# A helical minibinder against a Sphingomonas cupin domain-containing protein

The surface covered by the binder was a largely hydrophobic face of β-strands, bordered by loops, on a cupin domain-containing protein from Sphingomonas. The binder, a 65-residue miniprotein, laid two helices across it. All structures and outcomes described here were computed, and none was measured in an experiment.

Target sequence (possibly one domain of the protein): MSDAWIKTLAEAIAPLPLPATAKWPEGEPYQCLLNQPGAQLLIFTPRGTDHQTEHTRDEAYICVAGTATLEIEGKPQPFAAGDLAWIPKNVPHRFIGMSEDFATWVAFFG

Starting binder sequence: NNMSESEMSEESEAERELRRREIMQMLQRLARMAKEGYSAEQVGAGMAAVLRYFAEQEEAEKEFQ

Here is the predicted structure of the unmutated complex.
Amino acid sequence: MSDAWIKTLAEAIAPLPLPATAKWPEGEPYQCLLNQPGAQLLIFTPRGTDHQTEHTRDEAYICVAGTATLEIEGKPQPFAAGDLAWIPKNVPHRFIGMSEDFATWVAFFG
Amino acid sequence: NNMSESEMSEESEAERELRRREIMQMLQRLARMAKEGYSAEQVGAGMAAVLRYFAEQEEAEKEFQ
Repeated sequence: MSDAWIKTLAEAIAPLPLPATAKWPEGEPYQCLLNQPGAQLLIFTPRGTDHQTEHTRDEAYICVAGTATLEIEGKPQPFAAGDLAWIPKNVPHRFIGMSEDFATWVAFFG
Repeated sequence: NNMSESEMSEESEAERELRRREIMQMLQRLARMAKEGYSAEQVGAGMAAVLRYFAEQEEAEKEFQ
């Protein structure tokens, strides 16, 4: 079944940050845009401190705006628009040094 | 007779690794599209399609267990 689904970047980002939580005191910088069994797509716009913890599913990032440094198990590397990162389940990682316009798609597999 | 379960388990891991590689190829094409000037919306739609494809493959495998 071909079910093309598109949400503009502006529409995906407009409600962010969502209300603050204990884990995200500056507000949650993500929202889920596709959520079905085995398939989840989010837009992620972390600022300042990235408070994420490791995840139990494999995930992929594709940066679509701005820049950041992606630390994977403490090893930093640049991450900018058009870059792809694959993070196996349970691998600790976080973004630091995010630009004001940093945005990335996040896909969770499984 | 549990020997066939062990052999199927090893083949199943190989199938999972091949699927992971297929996902990576599709994602690499999407990342190249982003660098070539395709919109964030187009890249996101592509990622949704990859996600749906992978989820459908897992569902088909469950139906044959």

In the starting model, the binder's first helix lay over target Leu84, Trp86 and Phe109, with salt bridges from binder Arg20 to target Asp58 and from binder Lys35 to target Asp83. The second helix ran from target Leu9 and Val64, across Ile62, Trp105 and Leu41, to Ala107 and Phe109.

Every substitution below was in the binder. Each mutant was built from the running best, initially the starting design, and compared with it.

## Gln28Lys, Met47Ile, Ala55Gln

Combining Gln28Lys, Met47Ile and Ala55Gln gave a large predicted loss. Ile47 kept methionine's contacts with target Leu41, Ile62 and Trp105, and position 55 still only skimmed the target. Lys28 drew back from target Leu84, and binder Arg20 stopped resting against target Trp86. These modest shifts did not explain so large a drop.

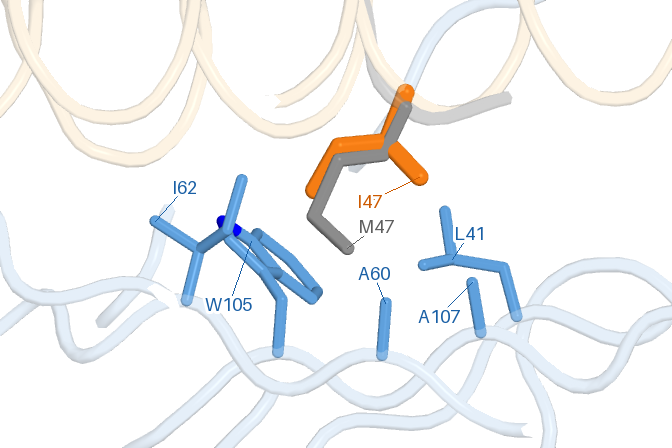
Met47Ile beside target Leu41, Ile62 and Trp105, with the old side chain gray, the new one orange and target residues blue. Here and below, any dashes link polar atoms that lie close in one sampled model; some don't hold up in repeat predictions, and the text doesn't count them.

## Ile23Gln, Val50Asn, Phe54Met, Ala55Val

The mutant with Ile23Gln, Val50Asn, Phe54Met and Ala55Val was predicted to bind far more weakly, and could not be placed reliably on the target. Ile23 and Val50 had both covered target Phe109, with Ile23 also reaching Trp86. Polar amides are costly to bury and probably suited this aromatic patch poorly.

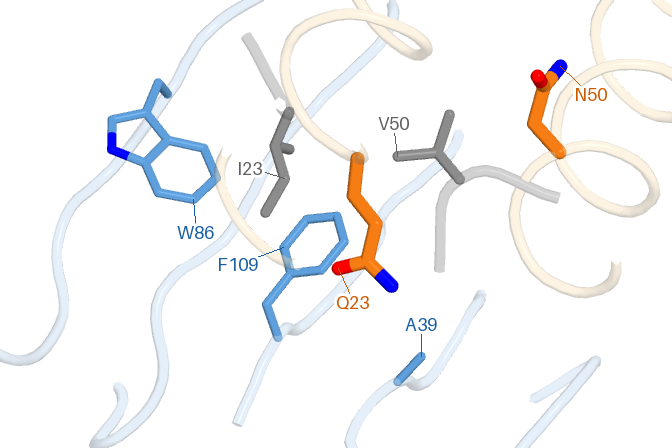
Ile23Gln and Val50Asn with target Trp86 and Phe109.

## Met24Ile, Phe54Tyr, Ala55Gln

Met24Ile, Phe54Tyr and Ala55Gln left predicted binding about the same. Ile24 took over methionine's contact with target Trp86. Tyr54 reached target Phe109 and hydrogen-bonded to the backbone of Gly110, while Gln55 lay against target Ala39 and hydrogen-bonded to the backbone of Pro37. Such exposed bonds compete with water, which may be why the extra contacts brought no net benefit. The starting design remained the running best.

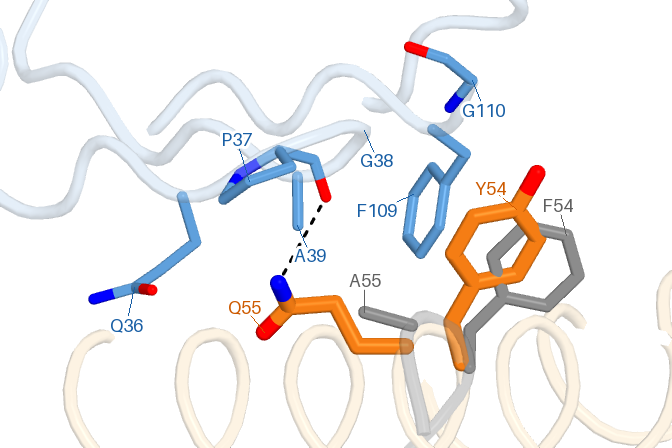
Ala55Gln and Phe54Tyr near target Pro37, Ala39, Phe109 and Gly110.

## Ile23Met, Leu27Val, Leu51Phe, Phe54Tyr

Together, Ile23Met, Leu27Val, Leu51Phe and Phe54Tyr were predicted to destabilize the complex severely, leaving its arrangement uncertain. Leu27, in the first helix, had spanned target Leu84, Trp86 and Phe109. Leu51, in the second, had nestled among target Leu34, Ala39, Leu41, Ala107 and Phe109. All the replacements were largely hydrophobic, so shape was the likelier problem: valine is shorter than leucine, and phenylalanine is bulkier.

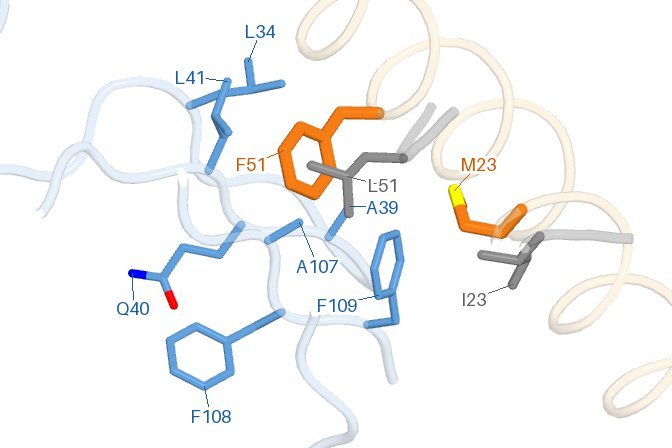
Leu51Phe and Ile23Met with target Leu34, Leu41, Ala107 and Phe109.

## Ile23Met, Ala40Gln, Gly44Ala, Leu51Val

With Ile23Met, Ala40Gln, Gly44Ala and Leu51Val, the design was expected to be a much weaker binder, and no dependable binding mode emerged. Ala40, at the start of the second helix, had fitted against target Leu9 and Val64 and made a backbone hydrogen bond to Trp105. Gly44 had passed close to target Leu41 and Trp105. Enlarging both may have lifted the helix, while Val51 may have underfilled leucine's site.

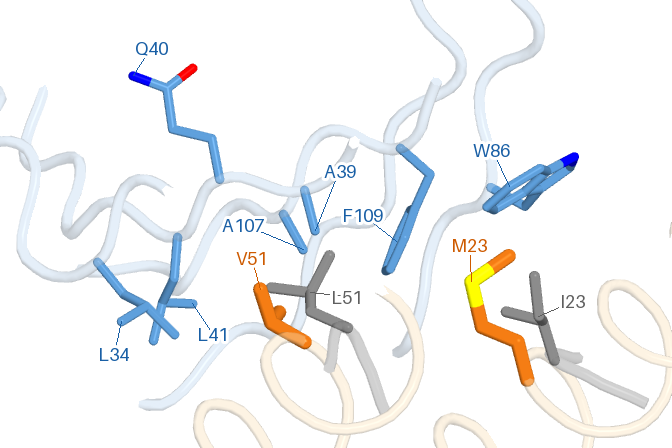
Leu51Val and Ile23Met with target Leu41, Trp86, Ala107 and Phe109.

## Lys35Met, Val50Pro, Leu51Lys

Lys35Met, Val50Pro and Leu51Lys produced a steep predicted loss, with no clear position for the binder. Each had a plausible cost. Methionine could not keep the salt bridge to target Asp83, proline would disrupt the second helix over target Phe109, and lysine would bring a charge into the hydrophobic site by target Leu41 and Ala107.

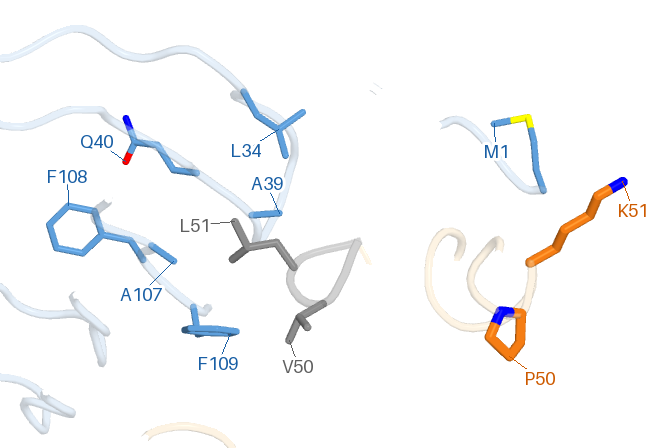
Leu51Lys and Val50Pro, overlaid on the earlier design's pose, near target Ala39, Ala107 and Phe109.

## Lys35Phe, Ala45Gly, Arg52Tyr

The mutant carrying Lys35Phe, Ala45Gly and Arg52Tyr was predicted to bind much more weakly, and its docking was unresolved. Ala45 had only brushed target Trp5 and Ile6, as Arg52 had Leu34 and Gln36. Removing the salt bridge to target Asp83 and loosening the second helix with a glycine were both possible causes.

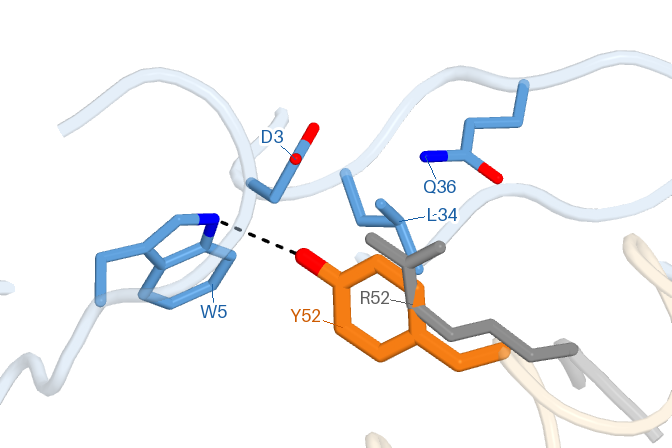
Arg52Tyr beside target Trp5, Leu34 and Gln36.

## Ser39Pro, Ala45Gln, Arg52Phe

Ser39Pro, Ala45Gln and Arg52Phe gave a predicted gain, and all three were carried forward in the new running best. Phe52 settled against target Leu34 and Gln36, plausibly covering the leucine better than a charged arginine could. Gln45 only grazed target Ile6. Pro39 made no lasting target contact but may have stiffened the loop between the helices.

Elsewhere, binder Leu27 reached target Ala60 and binder Phe54 reached Gly110. Binder Arg20, Gln28 and Leu51 eased away from target Trp86, Leu84 and Leu34, respectively. No single substitution could be credited.

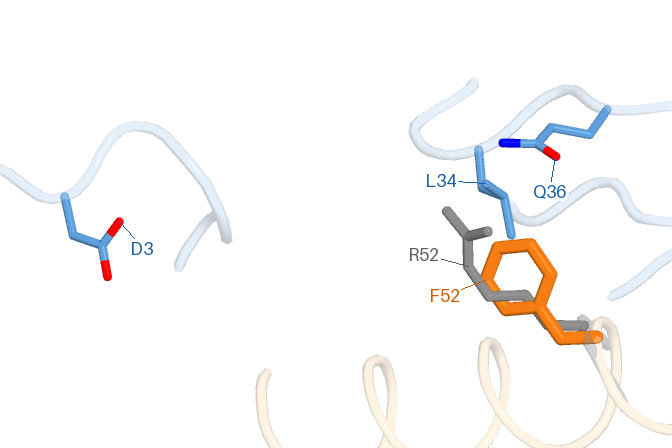
Arg52Phe beside target Leu34 and Gln36.

## Gln28Asn, Met47Phe, Leu51Tyr

Gln28Asn, Met47Phe and Leu51Tyr were predicted to destabilize the complex greatly, and the model found no convincing fit. Gln28 had been marginal, but Met47 and Leu51 had sat on the central strands, both touching target Leu41. Two rigid rings there probably kept the second helix from seating.

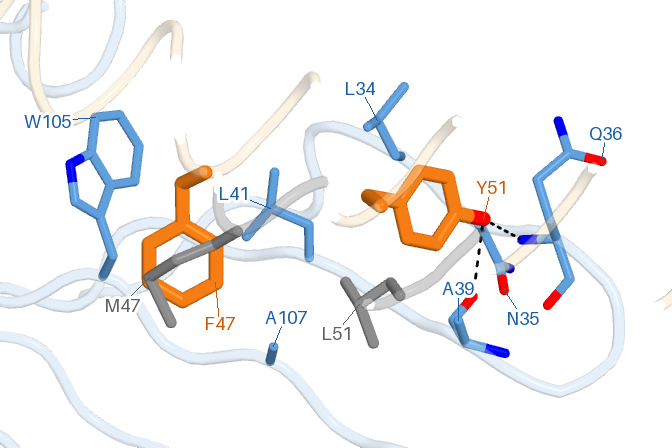
Leu51Tyr and Met47Phe with target Ala39, Leu41, Trp105 and Ala107.

## Leu27Gln, Leu30Ser, Lys35Leu, Gly44Ala

A mutant combining Leu27Gln, Leu30Ser, Lys35Leu and Gly44Ala was expected to be a far weaker binder, with no well-defined complex. Leu27 had covered target Ala60, Leu84 and Trp86, and Leu30 had skimmed Ile62. Making both polar likely eroded the first helix's hydrophobic face. Lys35's contact with target Gly82 and the close approach at Gly44 may also have suffered.

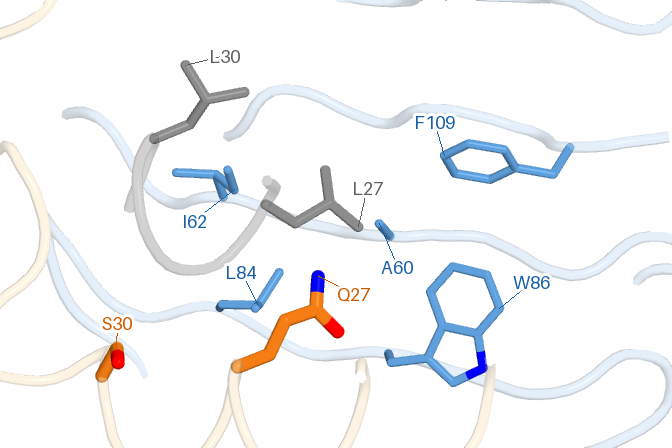
Leu27Gln and Leu30Ser, overlaid on the earlier design's pose, near target Ala60, Ile62, Leu84 and Trp86.

## Arg20Lys, Met47Ile, Glu63Ala

Arg20Lys, Met47Ile and Glu63Ala made little difference to predicted binding and were not kept. Lys20 formed a salt bridge with target Asp58, Ile47 preserved the contacts with target Leu41, Ile62 and Trp105, and position 63 stayed outside the interface. Binder Gln28 regained target Leu84, but Leu27 lost target Ala60 and Val43 lost target Ile62 and Trp105, so the changes may have cancelled. Isoleucine at 47 was tolerable in this setting.

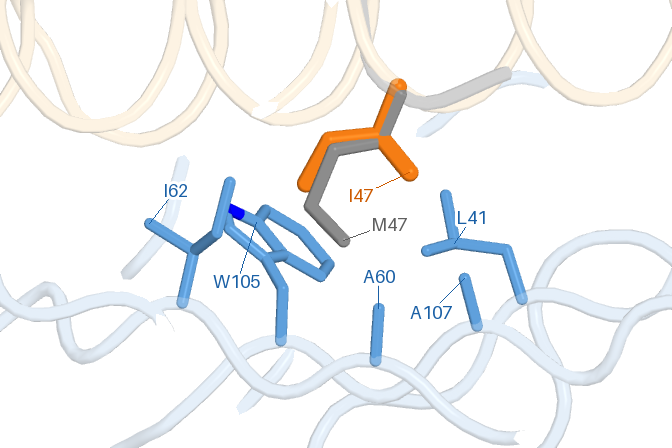
Met47Ile among target Leu41, Ile62 and Trp105.

## Ile23Leu, Leu30Asn, Glu41Val, Phe54Leu

For Ile23Leu, Leu30Asn, Glu41Val and Phe54Leu, the predicted loss was large and the binder's placement unreliable. Ile23 and Phe54 had shared target Phe109, and Glu41 had lain along target Lys7 and Thr8. Reshaping the cover over Phe109, removing an acid near a lysine and again making position 30 polar could each have contributed.

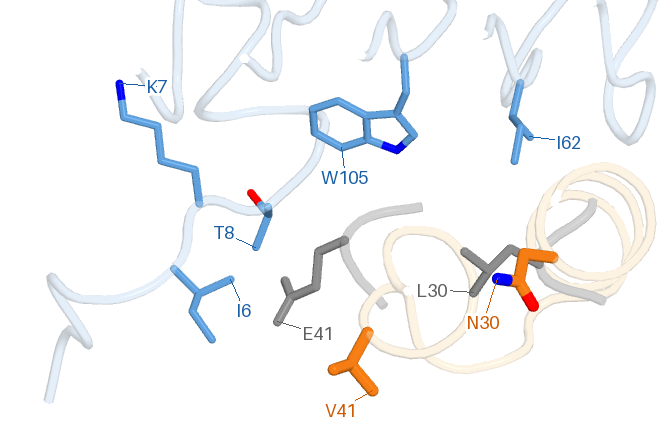
Glu41Val and Leu30Asn, overlaid on the earlier design's pose, near target Lys7, Thr8 and Ile62.

## Glu22Thr, Ile23Val, Phe54Tyr

With Glu22Thr, Ile23Val and Phe54Tyr, predicted binding was essentially unchanged, and the running best stood. Thr22 remained clear of the target. Val23 and Tyr54 both kept target Phe109, although Tyr54 gave up Gly110. Binder Arg20, Gln28 and Gln45 picked up target Trp86, Leu84 and Trp5, respectively. Valine shares isoleucine's β-branching, which may explain why it was tolerated when mutants with glutamine, methionine or leucine at 23 were not.

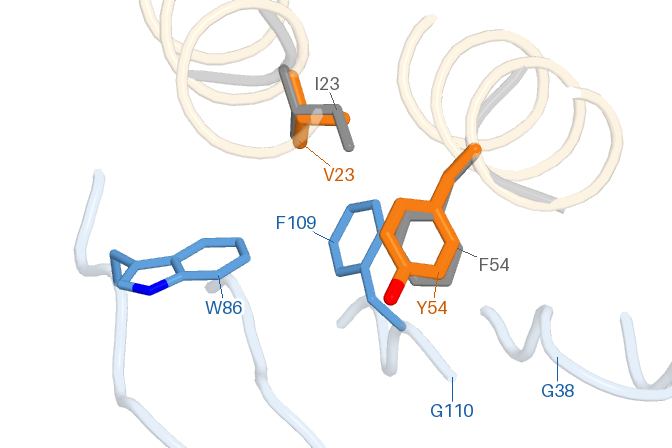
Phe54Tyr and Ile23Val with target Trp86, Phe109 and Gly110.

## Arg20Trp, Leu27Trp, Gly44Trp, Met47Tyr

Introducing Arg20Trp, Leu27Trp, Gly44Trp and Met47Tyr was predicted to destabilize the complex drastically, and no trustworthy pose remained. Leu27 had already met target Leu84 and Trp86, Met47 had met Ile62 and Trp105, and Gly44 had brushed Trp105 even without a side chain. Large rings probably had no room at these positions.

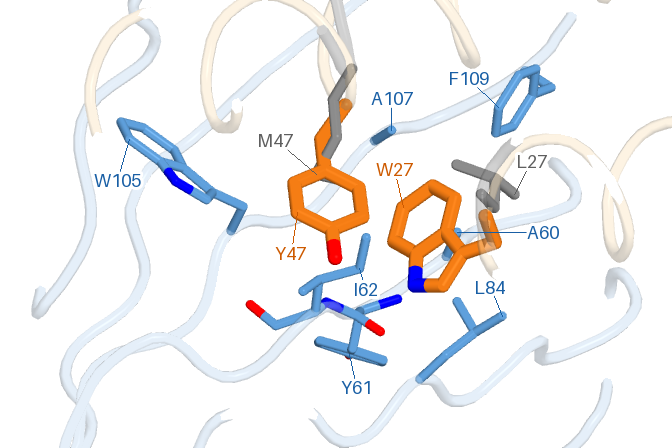
Leu27Trp and Met47Tyr, overlaid on the earlier design's pose, near target Ile62, Leu84, Trp105 and Phe109.

## Arg20Gln, Leu27Phe, Ala31Leu, Phe52Tyr

The mutant with Arg20Gln, Leu27Phe, Ala31Leu and Phe52Tyr was predicted to bind far more weakly, and its orientation was uncertain. Ala31 had rested directly against target Ile62, one helical turn from Leu27, so enlarging both may have pushed the first helix off the strands. Any effect of the added hydroxyl at 52, near target Leu34 and Gln36, could not be separated.

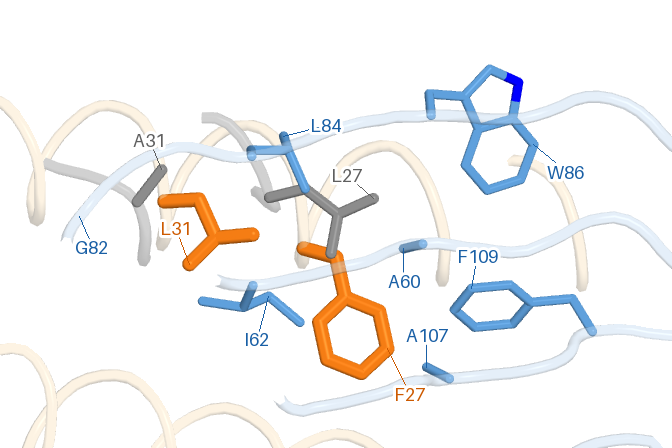
Leu27Phe and Ala31Leu with target Ala60, Ile62, Leu84 and Trp86.

## Arg20Lys, Met24Ile, Ala48Val, Ala55Gln

The mutant with Arg20Lys, Met24Ile, Ala48Val and Ala55Gln was predicted to bind more tightly, and became the running best with all four retained. Ala48, midway along the second helix, had only grazed target Leu34 and Leu41, whereas Val48 made firm contact with Trp5 and Leu34. Gln55 hydrogen-bonded to the backbone of target Pro37 and lay against Ala39. Binder Lys20, Ile24 and now Ile23 gathered around target Trp86. Gln28 regained target Leu84, while Leu27 lost target Ala60.

The other three substitutions had appeared in mutants with unchanged predicted binding, making Val48's filling of a hydrophobic gap an appealing explanation, but it was never tested alone.

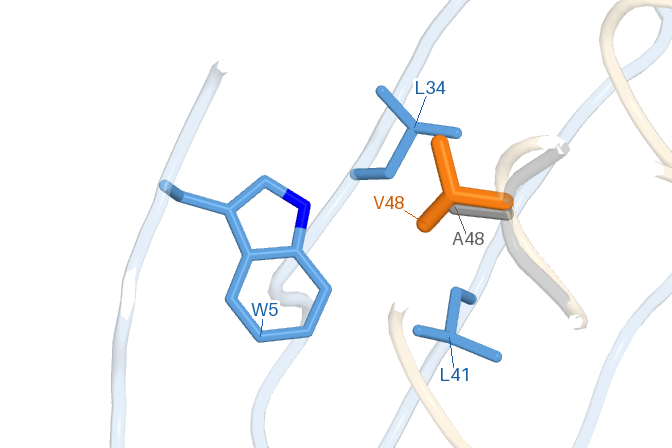
Ala48Val beside target Trp5, Leu34 and Leu41.

## Ser6Asp, Glu17Arg, Gln28Lys, Gln55Lys

Ser6Asp, Glu17Arg, Gln28Lys and Gln55Lys brought neither a predicted gain nor a loss, and were not carried forward. Positions 6 and 17 lay away from the target, and Lys28 kept the contact with target Leu84. Lys55 preserved the contacts with target Pro37 and Ala39, touched Gly38 and added a hydrogen bond to Gln36. This edge of the site appeared to accept either long polar side chain.

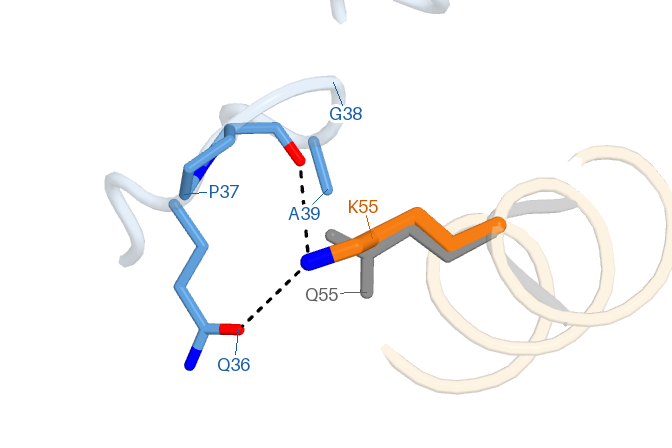
Gln55Lys beside target Gln36, Pro37, Gly38 and Ala39.

## Lys20Glu, Ala31Tyr, Gly44Phe, Leu51Val

With Lys20Glu, Ala31Tyr, Gly44Phe and Leu51Val, a much weaker binder was expected, and no credible docking was found. Rings at 31 and 44 probably collided with the surface around target Ile62 and Trp105. Glu20, replacing the lysine on target Trp86, may have been repelled by nearby Asp58, and Val51 again shortened a central side chain.

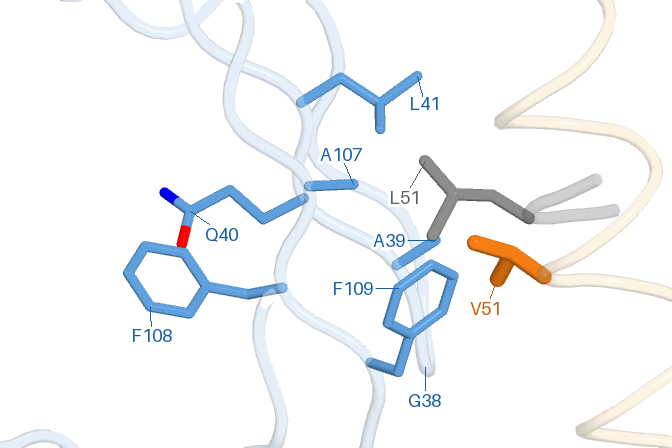
Leu51Val with target Ala39, Leu41, Ala107 and Phe109.

## Gln28Ser, Met47Leu, Leu51Glu

Gln28Ser, Met47Leu and Leu51Glu led to a heavy predicted loss, with the binder's location left in doubt. Serine offered less reach toward target Leu84, and Leu47 was a comparatively mild change. The likeliest cause was a carboxylate at 51, where leucine had been enclosed by target Ala39, Leu41, Ala107 and Phe109.

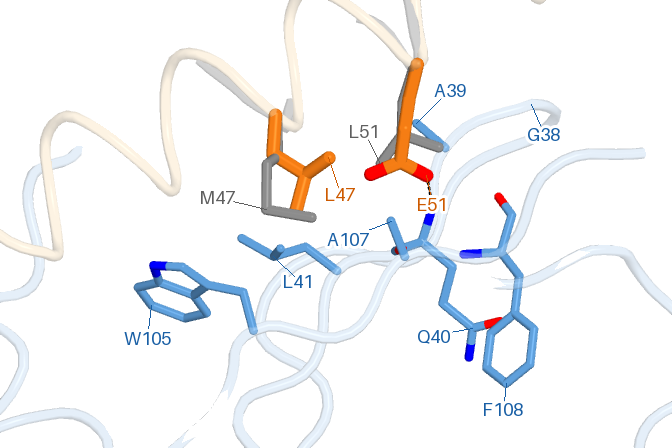
Leu51Glu and Met47Leu with target Leu41, Trp105 and Ala107.

## The final design

The best design overall carried Ser39Pro, Ala45Gln and Arg52Phe together with Arg20Lys, Met24Ile, Ala48Val and Ala55Gln. It was predicted to bind more tightly than the starting design, and its interface was modelled with confidence. In that model, binder Gln45 also lay against target Trp5 and hydrogen-bonded to its backbone.

Final binder sequence: NNMSESEMSEESEAERELRKREIIQMLQRLARMAKEGYPAEQVGQGMVAVLFYFQEQEEAEKEFQ

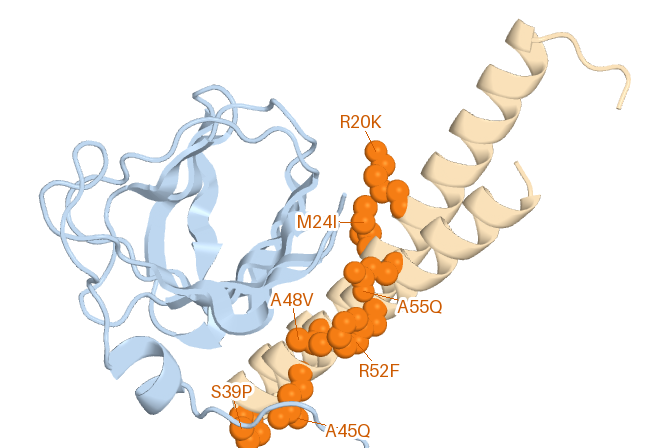
The whole final complex, with the target pale blue, the binder pale orange and side chains that differ from the start as orange spheres.

## What the predictions favored on this target

The predictions favored a closely fitted aliphatic center, though substitutions always came in groups and every positional preference was an inference. Binder Leu27, over target Leu84, Trp86 and Phe109, and binder Leu51, among target Ala39, Leu41, Ala107 and Phe109, looked least replaceable: every mutant altering either had a large predicted loss. Around them, the models favored isoleucine or valine at 23, valine at 50 and an aromatic ring at 54, all on target Phe109, and methionine or possibly isoleucine at 47, against target Trp105. Binder Ala31, Ala40 and Gly44 appeared to need to stay small, and Leu30 hydrophobic.

The predicted gains came with added contact at the rim, from binder Val48 and Phe52 around target Trp5, Leu34 and Gln36. A long polar side chain at 55 suited the backbone of target Pro37, and positive charges at 20 and 35 suited target Asp58 and Asp83. The predictions argued against polar, charged or bulky aromatic side chains at 27 and 51, extra bulk where the helices ran close to the strands, and proline within a binding helix.